Nanobody mutations against a bacterial S4 domain

This site mixes nonpolar side chains with charged and polar ones across helix, strand and loop. A binder has to cover the greasy parts without stripping water from polar groups that it cannot pair. The target is a bacterial RNA-binding S4 domain-containing protein, and the binder is a nanobody (VHH).

Target sequence: MRQVIVESQEITLEALLKWSGITPTGGQAKRLIQSGMVEVNSIIETRRGRKLVPGDIVHIINTDETIQVVRR

Starting nanobody: EVKLVESGGGLVQPGGSLRLSCAASGSSSSLLLMGWYRQTPGKQRDLVADIFPLGSAEYGDSVKGRFTISRDNTKNTVYLQMNSLKPEDTAVYYCYGFNGRGRQYWGQGTQVTVSS

Folding the sequences together gives this model.
């Protein structure tokens, strides 16, 4: 499980995926989310603007990619 | 280690068709994103098409409606059907893969030449 440190109180799901290197571009992150391949806390999330807070866990379906959002 | 192995390039007449294939080998896990870029001499690589495992695809503007990308997840293989080929499609086509953990993979490239 990979940890991604956020400096602010929140980050959007799209921004997290781009920032963490899951996708090379924001447009690819948008497509990944809207296609139903992303879970937040084990629930499929299709809203690219879903706000994430420390403790949230993001998983990419059909991969071993799991990210925990953490605070510094 | 992941290796991308391309096939299907060649010389074709304008209006013709080619099918490119690219298989990922040396890995037990699927790549997250697979696709093709193309490059003409002196220019940067341009997106031709890419596709996620569940079928969401993107195409470059110049190939929309003529090219179709598809993917066989059980074989870790991506295909590009190229129809209605034009001289402007002449380029080296590179298979591309992205593992979702920051690692990109590129094939050696295959030449596609559209010429009468």

All structures and binding outcomes here are computed, and none is measured. Numbering is sequential along each chain and follows no antibody scheme. Mutations are always in the nanobody, and each mutant is made from and compared with the current lead. At first that is the starting design, which has no reliably modelled binding mode.

L54I moves the branch point of a CDR2 side chain that has no assignable contacts yet. The predicted result is essentially no change. The mutant also lacks a credible pose, so it says little about this position and is not kept.

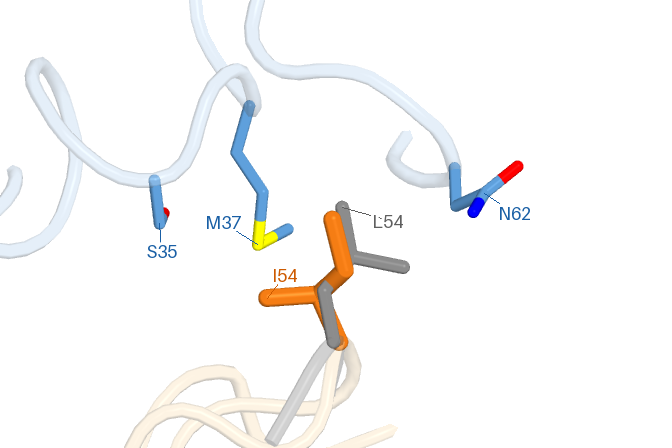
Close-up of L54I near target S35, M37 and N62, with the old side chain gray, the new one orange and target residues blue. Each close-up shows one of several predicted models, with close polar atoms joined by dashes; the text goes by what most predictions agree on, which may be fewer bonds.

D50S/F98I removes a charge from CDR2 and an aromatic ring from CDR3, again with no known partners. The pair is computed to be unfavorable and is dropped. There is still no trustworthy pose, so contacts cannot explain the loss.

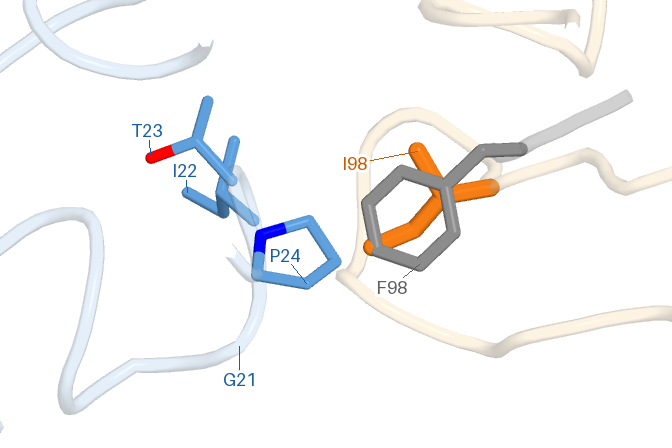
F98I with target G21, I22, T23 and P24.

G100S adds a small hydroxyl side chain to CDR3, where the glycine has no defined contacts. It brings a large predicted gain and becomes the current lead. The complex now has a credible pose, with S100 lying against target E65 and hydrogen bonding to it. A hydroxyl suits a carboxylate partner, and replacing glycine may also steady the loop.

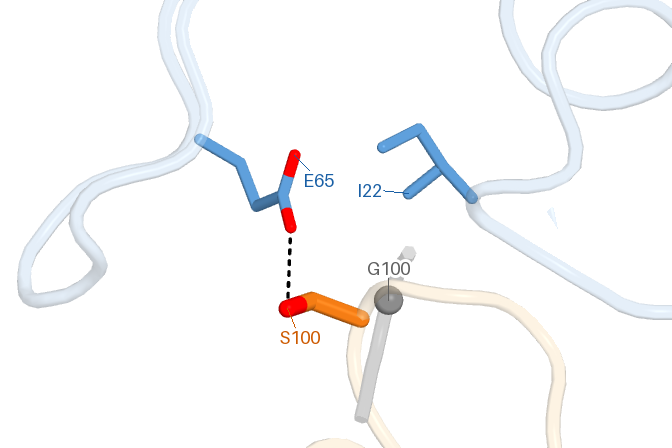
G100S with target I22 and E65.

F52T/Q104E changes a CDR2 phenylalanine that rests on target R31 and L32, and a CDR3 glutamine that rests on target P24. This mutant is computed to be favorable, and both mutations carry forward. T52 packs against target M37, while E104 stays on P24. Binder L32 in CDR1 gains contact with target I60, and binder S56 leaves target S35 to hydrogen bond with R31. Removing the ring may give CDR2 better access to R31, though the effects of the two mutations cannot be separated.

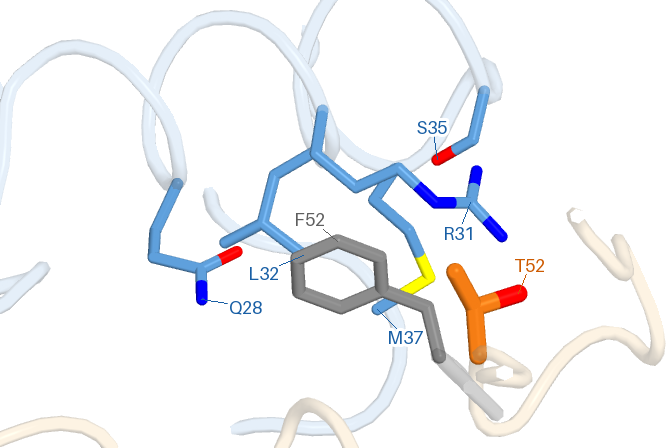
F52T with target Q28, R31, L32, S35 and M37.

L32I/F98A alters two nonpolar contacts. Binder L32 lies against target L32 and I60, and binder F98 spans target T23, P24, Q28 and L32. The outcome is a large predicted loss, and the mutant no longer docks convincingly. Alanine cannot cover the surface that the ring does, which is a plausible cause, but the altered branching at position 32 could also contribute.

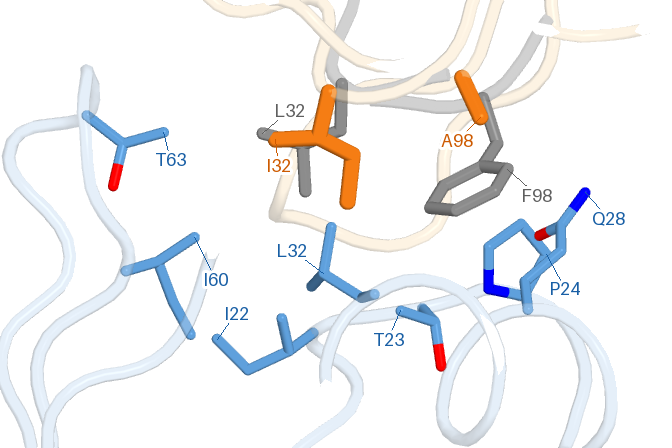
L32I and F98A with target I22, T23, P24, Q28, L32, I60 and T63.

P53A/S56D replaces a CDR2 proline that packs on target M37 and the serine that hydrogen bonds to target R31. A predicted gain makes this the current lead. A53 only grazes M37. D56 keeps a backbone hydrogen bond with R31, forms a salt bridge to it and packs against target S35. Pairing the arginine with a carboxylate is one possible reason, and freeing the loop from proline's constraint is another.

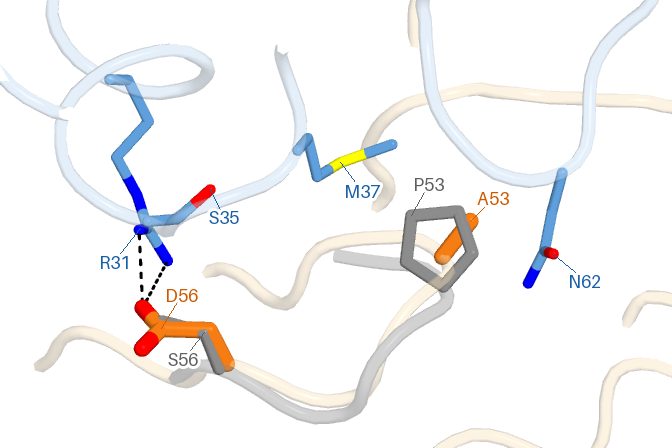
S56D and P53A with target R31, S35, M37 and N62.

R101D reverses a CDR3 charge that forms a salt bridge with target E65 but also sits near the positive target R2. The computed effect is about neutral, so the lead keeps R101. D101 just brushes target G21 and I22. Binder Y96 gains packing on target Q28, and S100 gains contacts with target R2 and I22, while binder L32 loses I60 and F98 loses T23. Relief of repulsion may offset the missing salt bridge, though the other shifts blur that reading.

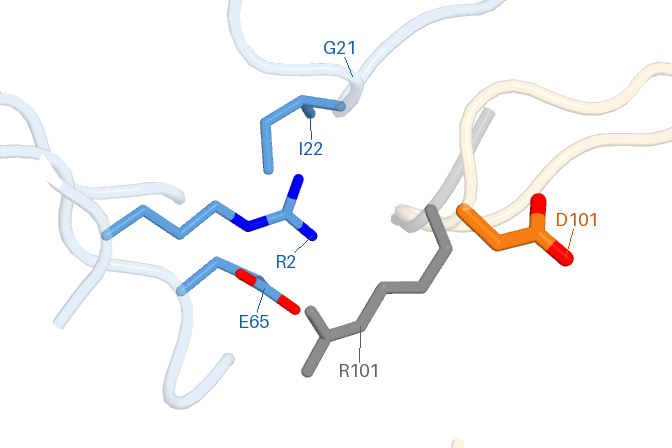
R101D with target R2, G21, I22 and E65.

D50Y puts an aromatic ring in place of a CDR2 aspartate that forms a salt bridge with target R31. It is computed to be strongly unfavorable, leaving no dependable pose. Tyrosine removes the charge pairing and adds bulk beside the arginine, and either could disrupt the fit.

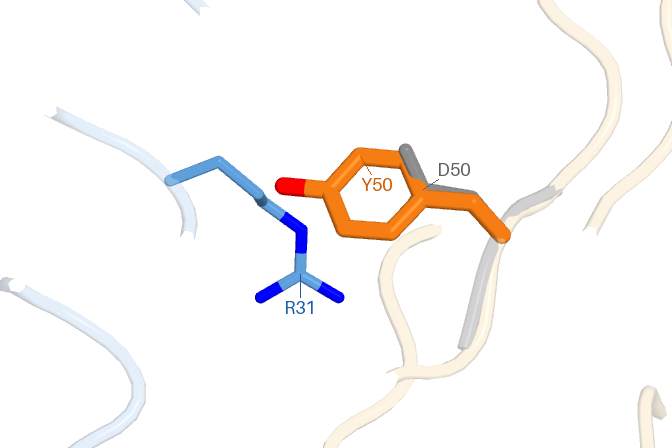
D50Y beside target R31, with the mutant laid onto the earlier design's pose.

A53Y/L54M changes neighboring CDR2 residues. A53 makes only a glancing contact with target M37, whereas L54 sits against target M37, I61 and N62. The result is a predicted loss. Y53 reaches M37 and N62, but M54 retains only M37. Binder L32 picks up M37, T52 gains packing on R31 and a hydrogen bond to S35, and S100 loses its hydrogen bond to E65. The new contacts apparently do not repay the lost ones, and neither mutation can be singled out.

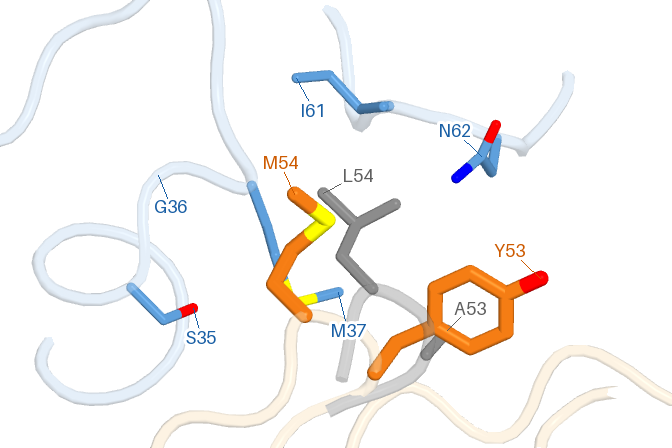
L54M and A53Y with target S35, G36, M37, I61 and N62.

T52L enlarges the threonine that lies against target M37 and removes its hydroxyl. This gives a large predicted loss. L52 touches both R31 and M37, but binder Y96 loses its hydrogen bond to target Q28 and F98 loses contact with target L32. Like the original phenylalanine, leucine reaches R31, so a larger nonpolar group here may shift the binder enough to loosen CDR3.

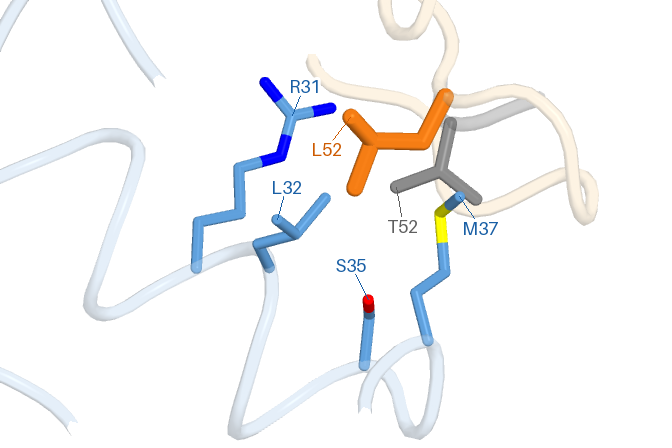
T52L with target R31, L32, S35 and M37.

L32F/L54F swaps two leucines for rings. Binder L32 contacts target L32 and I60, and L54 contacts target M37, I61 and N62. The combination is computed to be highly unfavorable, and no reliable pose remains. These nonpolar surfaces may suit leucine's shape better than a larger, flat side chain, although one of the mutations alone could be responsible.

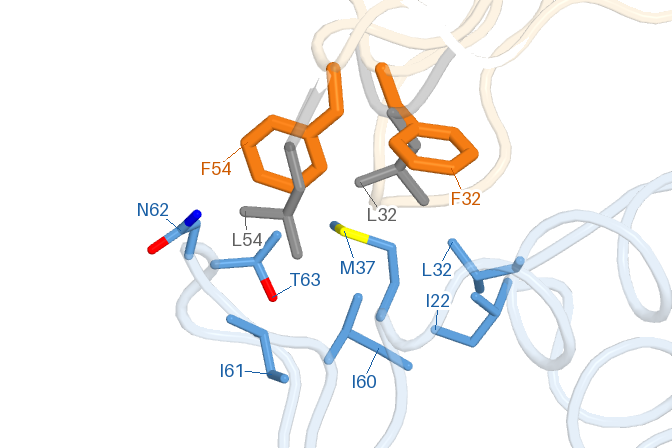
L32F and L54F with target I22, L32, M37, I60, I61, N62 and T63.

L54F/S100L changes that same leucine on M37, I61 and N62 together with the serine that hydrogen bonds to target E65. A large predicted loss follows, with no convincing binding mode. Leucine at 100 cannot donate a side-chain hydrogen bond and would put a greasy group beside a carboxylate. L54F is shared with the previous mutant, which makes it suspect too, but it is never tested alone.

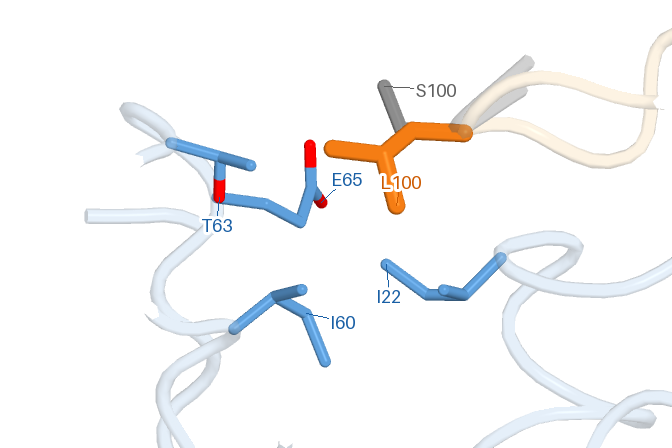
S100L with target I22, I60, T63 and E65.

Y96F removes only the hydroxyl from a CDR3 tyrosine that hydrogen bonds to target Q28. The mutation is computed to be unfavorable. F96 hardly reaches Q28, and the other contacts hold, so the missing hydrogen bond is the likely cause.

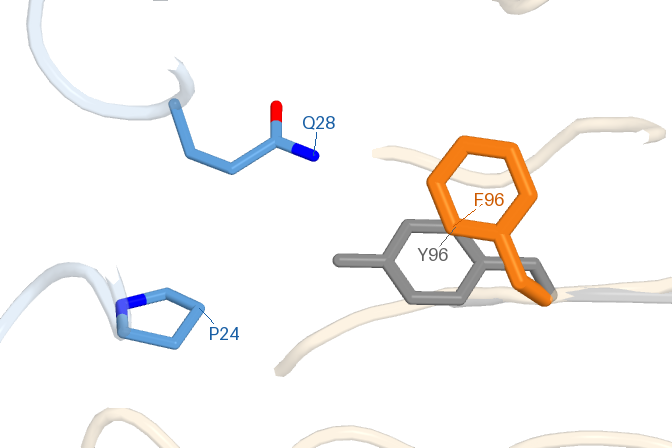
Y96F with target P24 and Q28.

N99M puts a longer, nonpolar side chain at a CDR3 position that only skims target I22. It comes out as a predicted loss. M99 engages I22 no better. Binder G102 loses its backbone-to-backbone hydrogen bonds with target G21 and I22, and binder L32 loses I60, while R101 gains packing on target R2 and a backbone hydrogen bond with G21. Asparagine may help by holding the loop in a shape that lets the backbones pair.

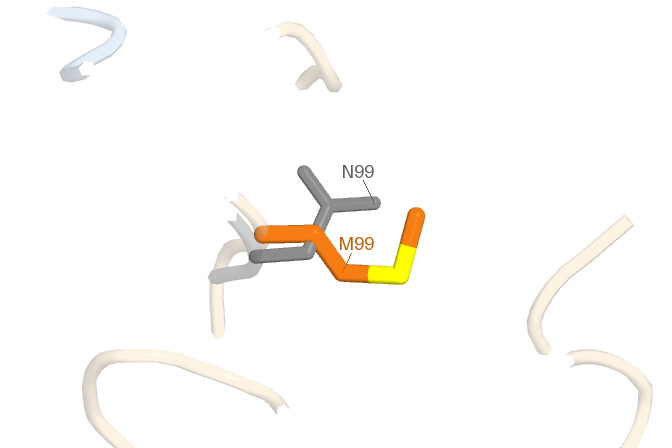
N99M, with no target residue close enough to be drawn.

F98Y adds a hydroxyl to the ring that covers target T23, P24, Q28 and L32. The prediction is essentially unchanged, and the lead retains F98. Y98 keeps the packing on T23, P24 and Q28, loses target L32, and takes over the hydrogen bond to Q28 from binder Y96. This looks like an even trade, with Q28 accepting either tyrosine as a partner.

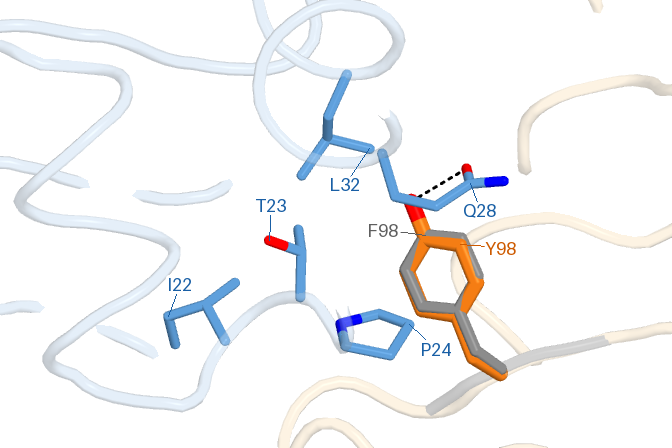
F98Y with target I22, T23, P24, Q28 and L32.

D56N neutralizes the aspartate that packs on target S35 and holds target R31 through a salt bridge and a backbone hydrogen bond. It is computed to be roughly neutral, and D56 stays. N56 keeps the packing and the backbone bond, with a side-chain hydrogen bond replacing the salt bridge. Binder R101 also no longer sits close to target R2. The charge at 56 thus seems dispensable, which weakens the salt bridge as an explanation for the earlier P53A/S56D gain.

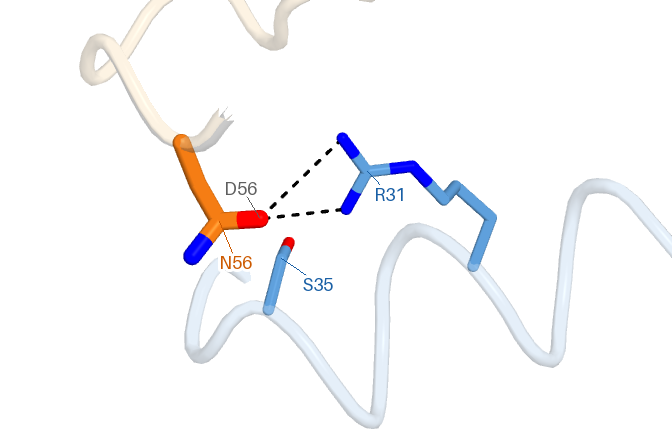
D56N with target R31 and S35.

A53P/S100G restores two starting residues, replacing the alanine that grazes target M37 and the serine bonded to target E65. The double reversion is a predicted loss, though a pose survives. P53 packs on M37 again, while G100 makes only faint contact with target G21, I22 and E65. Losing the serine's hydrogen bond is a likely cause, consistent with the G100S result, but proline may share in the effect.

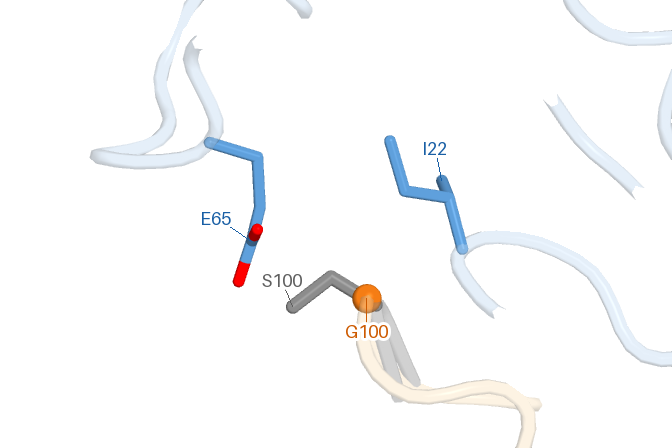
S100G with target I22 and E65.

The best design overall is the lead reached with P53A/S56D, which carries F52T/P53A/S56D/G100S/Q104E. It has a confidently modelled interface and a large predicted gain over the start.

Final nanobody: EVKLVESGGGLVQPGGSLRLSCAASGSSSSLLLMGWYRQTPGKQRDLVADITALGDAEYGDSVKGRFTISRDNTKNTVYLQMNSLKPEDTAVYYCYGFNSRGREYWGQGTQVTVSS

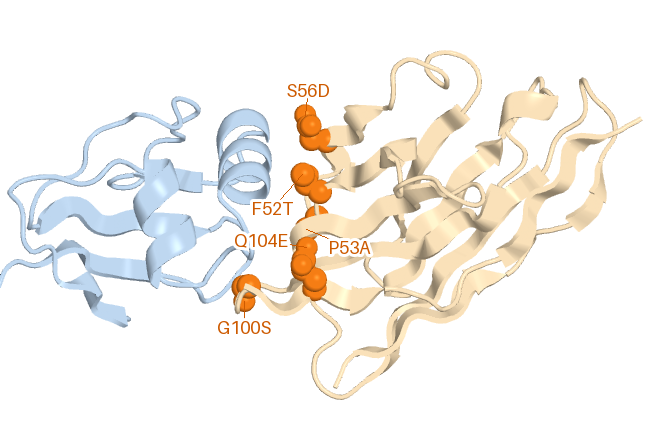
The whole final complex, with the target pale blue, the binder pale orange and side chains that differ from the start shown as orange spheres.

The predictions favor a binder that gives the target's polar groups close-fitting partners. Target R31 is met by binder D50, D56 and E58, with aspartate preferred over tyrosine at 50 and asparagine serving about as well as aspartate at 56. Target E65 favors a small hydrogen-bond donor at 100, where serine gives the clearest single gain, while the charge at 101 matters little. Target Q28 favors a tyrosine hydroxyl, supplied from 96 or 98. Target G21 and I22 pair with the backbone of binder G102, an arrangement that N99 may support.

For packing, the predictions favor an aromatic ring at 98 over target T23, P24 and Q28, leucine at 32 against target L32 and I60, and leucine at 54 against target M37, I61 and N62. The support for both leucines comes from double mutants and is less direct. Compact side chains are favored at 52 and 53, beside target M37. The changes to avoid are added bulk in CDR2, shrinking the ring at 98, nonpolar replacements at 99 or 100, and leaving Q28 or E65 without a hydrogen-bond partner.